The target is an acyl-CoA thioesterase from the Terrabacteria group.

Target sequence: MMKQSSDEKTVALEDFPFQTFDKVRYADTDRQGHVNNAAFATFLETGRVEFLYDPQSPLAAQEAAFVIANLNLNLLAEINWPGRVEIGTAVSKVGNSSIRLFQGLFQDGRLVATAETVIVQMNEETRKSHPLTDAAKAFLSQQQMSQKE

Starting minibinder sequence: MPGYSITLNFREDEETGTTKVIAEVRPLDDDDEPNVVVIERSGSSLEDVNRPVTLDEILEIAREQV

Backbone model:
């Protein structure tokens, strides 16, 4: 049995160490008032960008940038207008040059999407992977999901 | 369009600088084989997390599979 069910069906916003939100725009809705699938990715991006580029906790090494190597997106329920979405972001793995993120998207307490993202730090000039700084590794290692015991 | 899983892998061709995006779209319950779509893009070889990036084209493919 290879299906990992605990993160997808029992996940709550309070389990995430980093939380933010975004406003649902009328322009993102279809005629039935449901948010277009494309907007799910935009909301998740808000969470990633605010986490990775928080000026209070700069993570990127000089001359380097973060890029996405892999994205797994699960679309679980519709997002409705009007309102907002809450966005949880956590680190599931820290590599030498890479970060695996797990995110949840919520509306009114209901999980509407999950995402797993592999992010690699790349040197902007050479376009090769660039090791995370020791400070970044230490910080990222502290940003895991709360475990329910 | 809930009920789907979408997996994207970004592969760079170092010789041409193009990016191949391999998208797998499948129902969440895993009863069906995934639909696989390959998209080639010129320009940037990787998705930059610093910039707003919409995955509109790929998510529209998921909608069309329904």
């Amino acid at each position: 049995m290879m299906k990992q069910s605990s993160d997808e069906k029992t996940v709550a916003l309070e389990d995430f160490p980093f939380q933010t939100f975004d406003k649902v725009r009328y322009a993102d809705t279809d005629r039935q008032g449901h948010v277009n699938n494309a907007a799910f990715a935009t909301f998740l991006e808000t969470g990633r960008v605010e986490f990775l580029y928080d000026p209070q906790s700069p993570l990127a090494a000089q001359e380097a940038a973060f890029v996405i190597a892999n994205l797994n997106l699960n679309l679980l329920a519709e997002i409705n207008w009007p309102g907002r979405v809450e966005i949880g972001t956590a680190v599931s793995k820290v590599g030498n040059s890479s970060i695996r993120l797990f995110q949840g998207l919520f509306q009114d307490g209901r999980l509407v999407a999950t995402a797993e993202t592999v992010i690699v730090q790349m040197n902007e000039e050479t376009r090769k992977s660039h090791p995370l700084t020791d400070a970044a590794k230490a910080f990222l290692s502290q940003q895991q999901m709360s475990q329910k015991e | 369009m809930p009920g789907y899983s979408i997996t994207l892998n970004f592969r760079e061709d170092e010789e041409t600088g193009t990016t191949k995006v391999i998208a797998e779209v499948r129902p969440l319950d895993d009863d069906d084989e995934p639909n696989v779509v390959v998209i080639e893009r010129s320009g940037s070889s990787l998705e930059d997390v610093n910039r707003p990036v919409t995955l509109d084209e790929i998510l529209e493919i998921a909608r069309e599979q329904v």

All structures and binding changes described here are computational predictions, not measurements.

The first candidate makes two substitutions in the binder, Asn50Gln and Asp56Lys, and is predicted to bind far better. Asn50, in the first helix, has no stable contact, whereas the longer glutamine lies against target Ile68 and hydrogen-bonds to its backbone. In the second helix, Lys56 keeps the aspartate's contact with target Ala38 and adds a salt bridge to target Asp28, which an acid could not form. The pose also shifts: binder Glu47 engages target Val67 and Arg127, while the binder's first two residues lose their contacts. Either substitution could contribute, and the pair becomes the parent sequence.

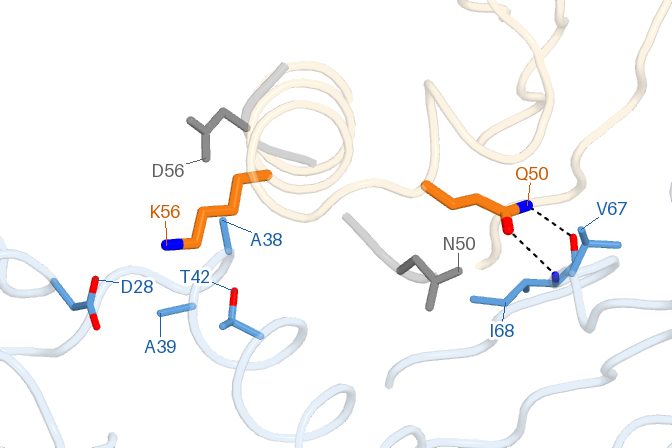
Asn50Gln and Asp56Lys near target Asp28, Ala38 and Ile68, with the old binder laid onto the new pose, old side chains in gray, new ones in orange and target residues in blue. Only one of the repeated predictions is pictured each time, with dashes for its possible hydrogen bonds; a bond that most other predictions lack is treated as absent in the text.

With Leu55Tyr and Glu60Met, both in the second helix, predicted affinity decreases. The tyrosine rests against target Ala41 and Leu71, where leucine only grazes Ala41. The methionine gives up the glutamate's faint contacts with target Asn36 and Ala38. These changes do not clearly explain the decline, but added contact evidently need not help. The parent sequence stays.

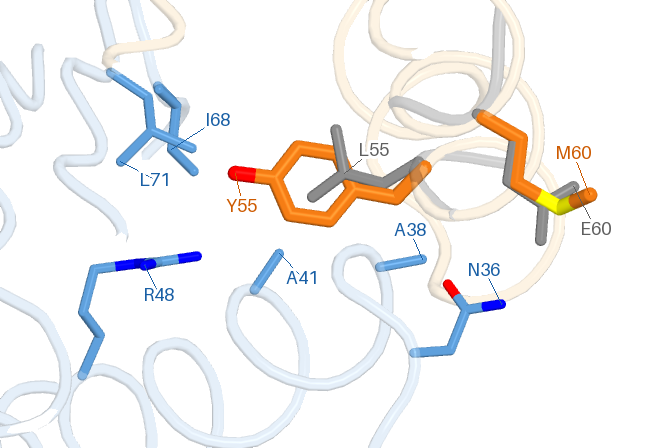
Leu55Tyr and Glu60Met with target Asn36, Ala38, Ala41 and Leu71.

A candidate carrying Glu47Leu and Glu60Gln is expected to be a weaker binder. Glu47, in the first helix, both leans on target Val67 and forms a salt bridge with target Arg127. Leucine preserves only the nonpolar contact. Since position 60 is marginal before and after, the lost charge pair is the likelier cause. Neither substitution is kept.

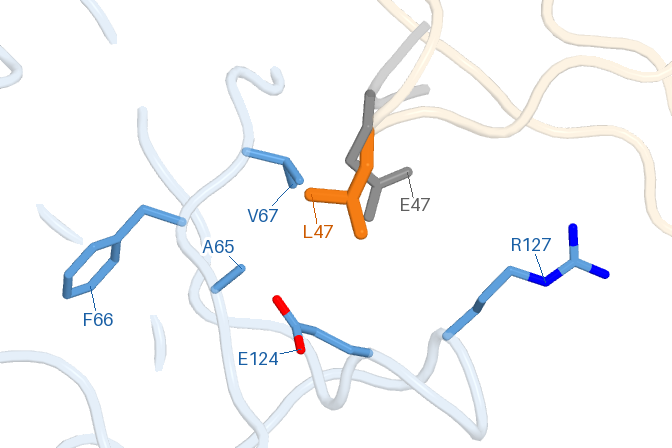
Glu47Leu beside target Val67 and Arg127.

Leu46Asp with Gln50Asp is predicted to weaken binding greatly. Binder Leu46 sits lightly against target Val67, Met122 and Arg127, and aspartate loses these contacts. Asp50 gives up the hydrogen bond and packing at target Ile68 and merely brushes target Glu45 and Tyr53. Binder Glu47 loses its partners too. Short, charged side chains probably suit this largely nonpolar patch poorly, and both are discarded.

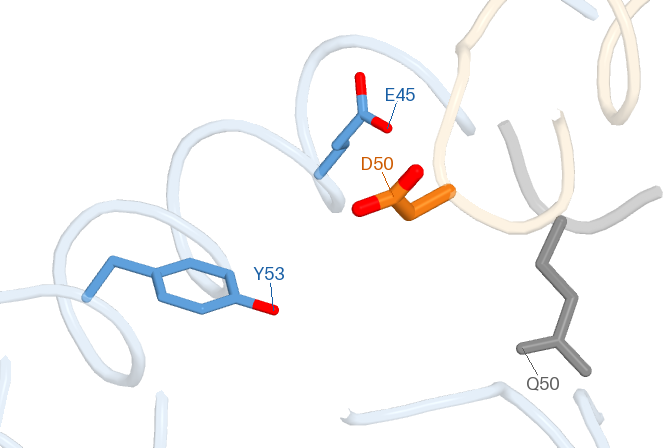
Gln50Asp near target Glu45 and Tyr53, with the old binder laid onto the new pose.

The next candidate, Glu47Val with Glu60Val, is predicted to bind worse. Val47 hardly reaches target Val67 and cannot pair with target Arg127, while Val60 has no lasting contact. This again suggests that the length and charge of Glu47 are useful, although position 60 also changes. The parent sequence is retained.

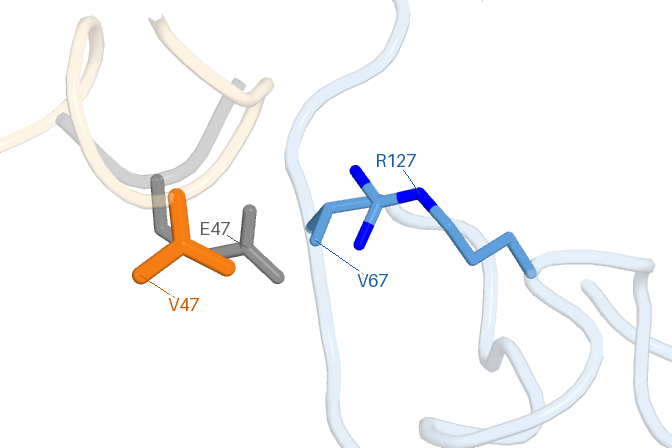
Glu47Val with target Val67 and Arg127.

For Ile6His and Phe10Ser, predicted affinity decreases sharply, and no reliable pose emerges. Both positions lie in the binder's first strand, which pairs with a target strand. In the parent sequence, Ile6 hydrogen-bonds backbone to backbone with target Leu73. Phe10 does the same with target Ala69 and lays its ring against target Ile68. Polar replacements could in principle make the same backbone bonds, so the hydrophobic side chains may be needed to support the strand or the binder's fold. The candidate is dropped.

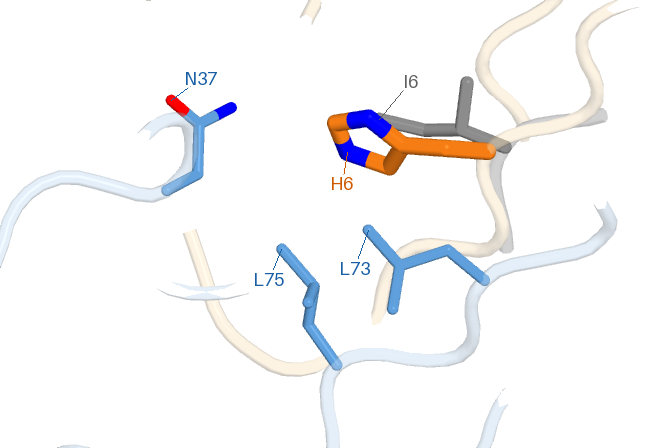
Ile6His with target Asn37, Leu73 and Leu75.

Two loop substitutions, Glu14Gln and Ser44Asp, are predicted to strengthen binding. Gln14 settles against target Arg127, which the glutamate only skims. Position 44 has no persistent target contact with either side chain. The closer fit at the arginine is the visible change, but an indirect effect of Asp44 is also possible. Both enter the parent sequence.

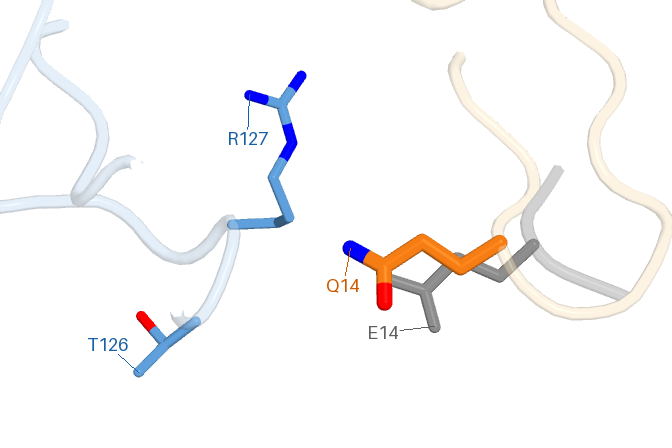
Glu14Gln beside target Thr126 and Arg127.

Combining Ser5Leu and Leu46Lys gives what is expected to be a much weaker binder, with no dependable pose. In the parent sequence, Ser5 hydrogen-bonds from the first strand to target Asn72 and Asn74, and Leu46 rests on target Val67. The substitutions remove a hydroxyl from a polar site and bring a charge to a nonpolar one. Either mismatch could be responsible, and neither is carried forward.

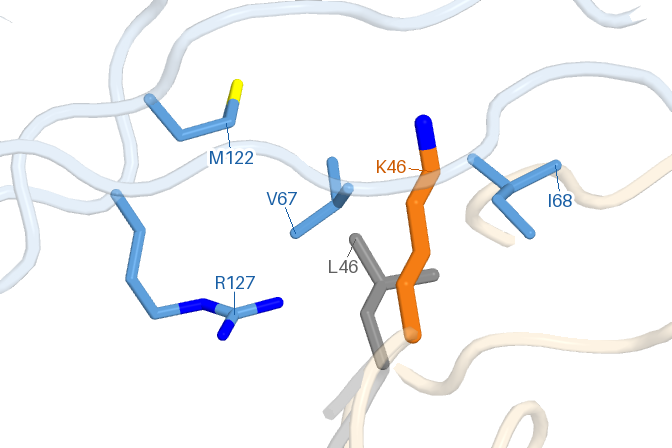
Leu46Lys with target Val67, Ile68, Met122 and Arg127.

Leu46Phe together with Glu60Gly is predicted to bind far worse. Phenylalanine keeps the contact with target Val67 and extends to target Met122, while glycine loses the contact Glu60 now makes with target Ala38. The contacts alone do not account for so large a decline. The ring may be too bulky for the site, or the flexible glycine may destabilize the second helix. The parent sequence is unchanged.

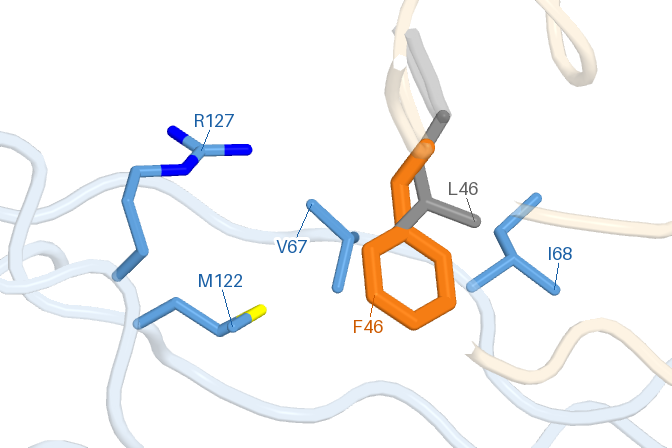
Leu46Phe with target Val67, Ile68, Met122 and Arg127.

Tyr4Phe and Gln14Ile leave predicted affinity about the same. Position 4, in the first strand, keeps its backbone hydrogen bonding with target Leu75, and isoleucine lies against target Arg127 as glutamine does. Neither the tyrosine hydroxyl nor the glutamine amide appears essential. With no gain, the pair is not adopted.

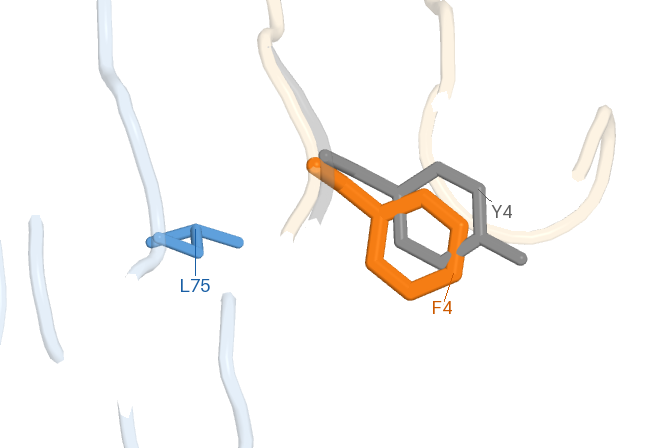
Tyr4Phe next to target Leu75.

A candidate with Thr7Asn and Glu60Ser is expected to bind about as well as the parent sequence, which stays. Binder Thr7 hydrogen-bonds to target Asn72, whereas asparagine bonds to target Asn70 and still touches Asn72, trading one polar partner for another. Ser60 loses the contact with target Ala38. Unless the two effects cancel, Glu60 is dispensable, which points to the accompanying substitutions, or the particular replacement at 60, in the earlier declines.

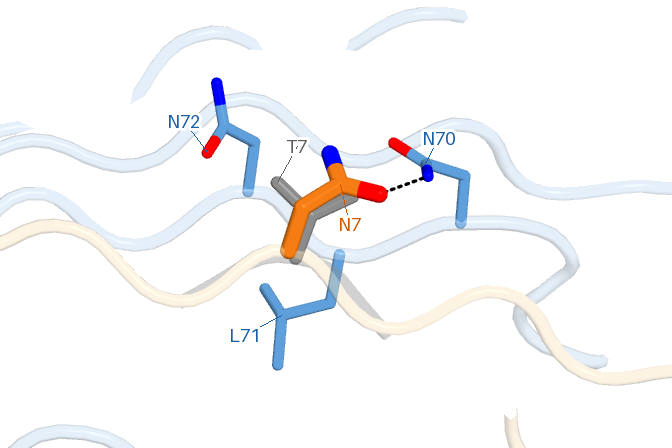
Thr7Asn with target Asn70, Leu71 and Asn72.

Predicted affinity decreases steeply with Tyr4Arg and Gln14Phe. Arg4 maintains the backbone pairing with target Leu75, but Phe14 makes no stable contact with target Arg127, and binder Glu47 loses its hold on both that arginine and target Val67. Disruption around the arginine is a plausible cause, though losing the aromatic ring at position 4 may also matter. Both substitutions are set aside.

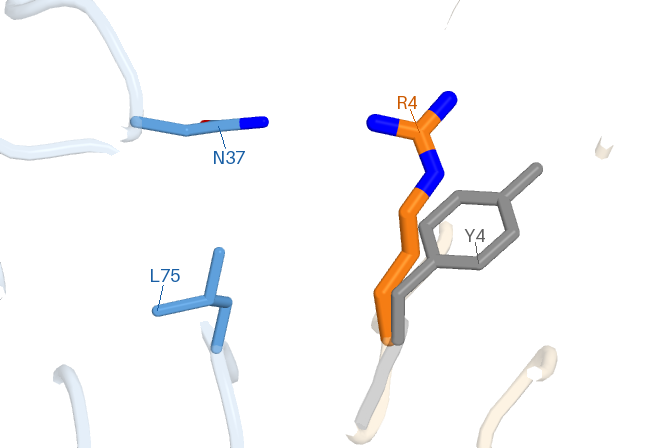
Tyr4Arg near target Asn37 and Leu75.

The pairing of Leu8Tyr and Leu46Gln is predicted to weaken binding substantially. In the first strand, Tyr8 keeps the leucine's packing and backbone bonding with target Leu71 and adds a backbone hydrogen bond to target Asn70. Gln46 leaves target Val67 for Arg127. The pose shifts, and binder Gln14 and Glu47 lose their contacts. A polar residue at 46 may unseat the first helix, or the larger tyrosine may force the movement. The parent sequence stands.

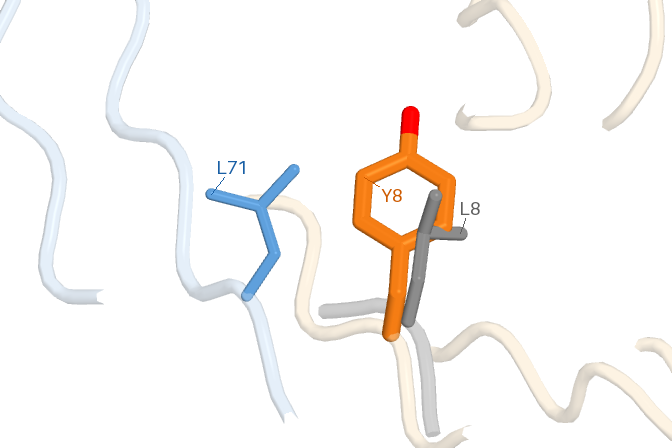
Leu8Tyr against target Leu71.

With Pro2Ile and Arg63Ile, the candidate is expected to be a stronger binder. In the N-terminal loop, Pro2 touches target Ala77 and Glu78, and isoleucine extends that contact to target Leu75 and Leu76. In the second helix, Ile63 lies against target Asn37, as the arginine does. Binder Met1 also gains a backbone hydrogen bond to Asn37, and binder Lys56 reaches target Ala39. Broader hydrophobic packing at position 2 is a reasonable explanation, although it is not tested alone. Both substitutions join the parent sequence.

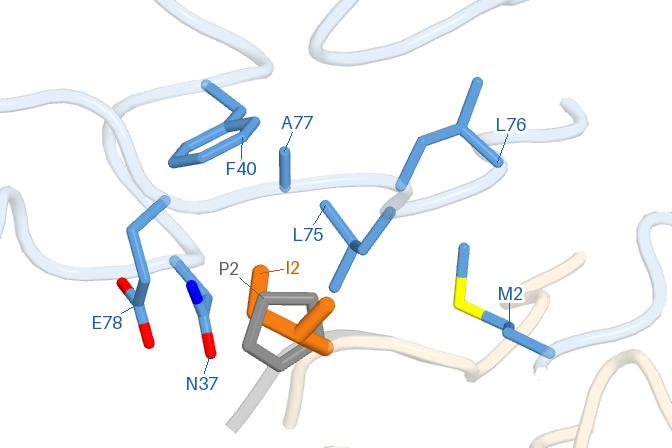
Pro2Ile with target Leu75, Leu76, Ala77 and Glu78.

Glu12Tyr plus Glu47Trp is predicted to bind much worse. Both binder glutamates form salt bridges with target Arg127. Tyr12, in the first strand, offers a hydrogen bond instead, and Trp47 spreads across target Val67, Met122, Asn123 and Arg127. The wider nonpolar surface apparently cannot make up for removing the charges around the arginine, and the candidate is discarded.

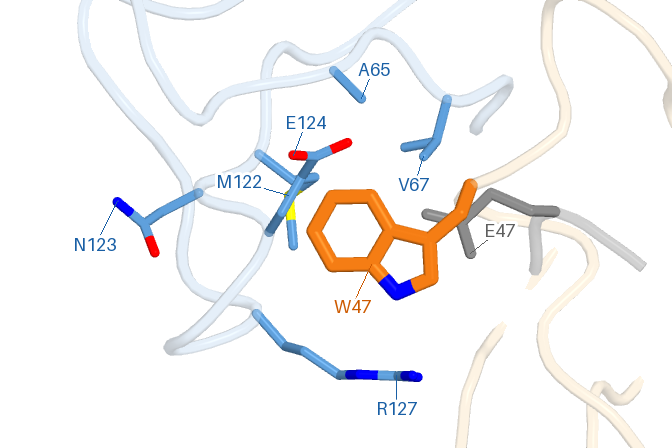
Glu47Trp with target Val67, Met122, Asn123 and Arg127.

Gln14Glu and Gln65Asn make little difference to predicted binding. Glu14 stays against target Arg127 and adds a salt bridge, while position 65, in the second helix, remains out of steady contact. Another acid may add little when binder Glu12 and Glu47 already pair with the arginine. Restoring glutamate at no apparent cost also cautions against crediting the earlier gain to Gln14 alone. The parent sequence is kept.

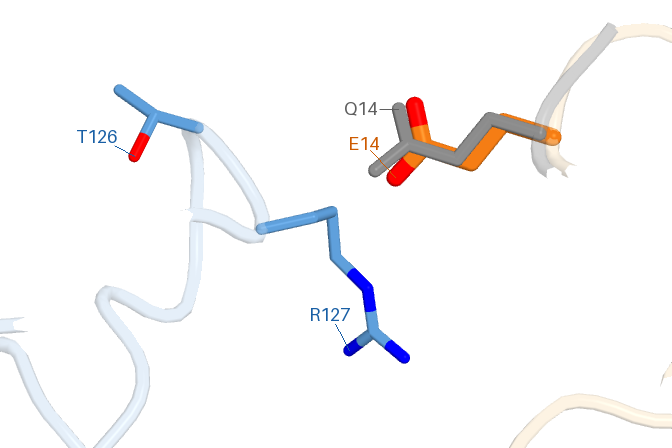
Gln14Glu beside target Thr126 and Arg127.

With Asn9Asp and Leu46Ile, predicted affinity is essentially unchanged. Asp9, in the first strand, preserves the hydrogen bond to target Asn70, and Ile46 preserves the contact with target Val67. Each replacement matches its predecessor in size and can make the same interaction, which probably explains the tolerance. Neither is adopted.

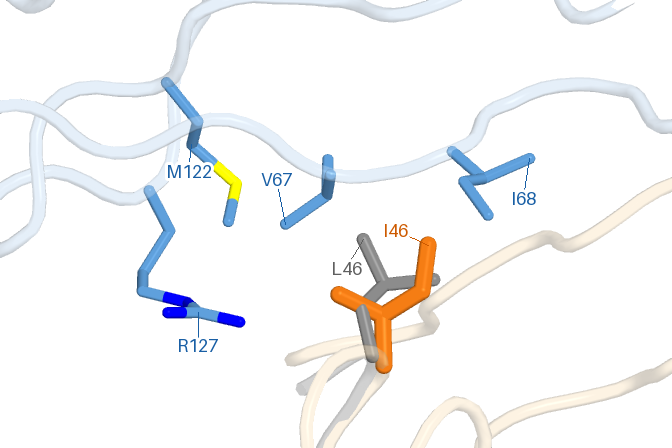
Leu46Ile with target Val67, Ile68, Met122 and Arg127.

The best design carries Pro2Ile, Glu14Gln, Ser44Asp, Asn50Gln, Asp56Lys and Arg63Ile. It is predicted to bind far better than the starting design, with a confidently modelled interface.

Final sequence: MIGYSITLNFREDQETGTTKVIAEVRPLDDDDEPNVVVIERSGDSLEDVQRPVTLKEILEIAIEQV

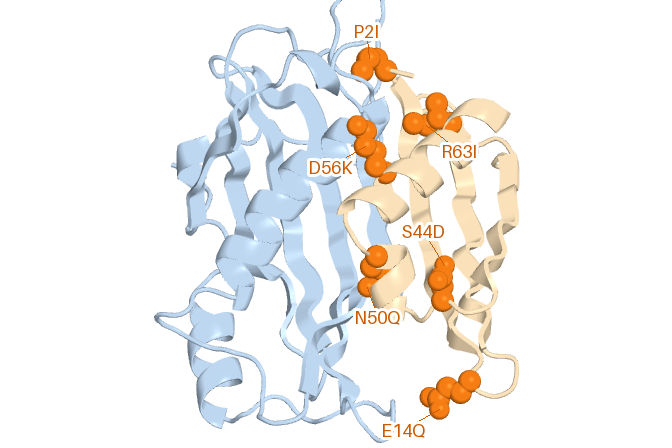
The whole final complex, with the target in pale blue, the binder in pale orange and side chains that differ from the start as orange spheres.

For this target, the predictions favor a binder strand, here residues 3 to 10, paired backbone to backbone with target Ala69, Leu71, Leu73 and Leu75. Its side chains alternate between hydrophobic residues, as in Ile6, Leu8 and Phe10, and small polar ones at 5, 7 and 9 that hydrogen-bond to target Asn70, Asn72 and Asn74. Binder position 4 accepts tyrosine or phenylalanine, and isoleucine at 2 covers target Leu75 through Glu78.

Around this strand, the predictions favor leucine or isoleucine at binder position 46 against target Val67, glutamine at 50 reaching the backbone of target Ile68, and lysine at 56 opposite target Asp28. Target Arg127 is best met by glutamates at binder positions 12 and 47. Positions 14 and 60 allow some variation, and isoleucine at 63 fits against target Asn37.

Because substitutions come in pairs, the cautions rest on patterns. The predictions disfavor charged, polar or aromatic residues at binder position 46, nonpolar replacements for Glu47, and reversing the polarity of side chains along the paired strand. They also give no support to enlarging a side chain simply to touch more of the target.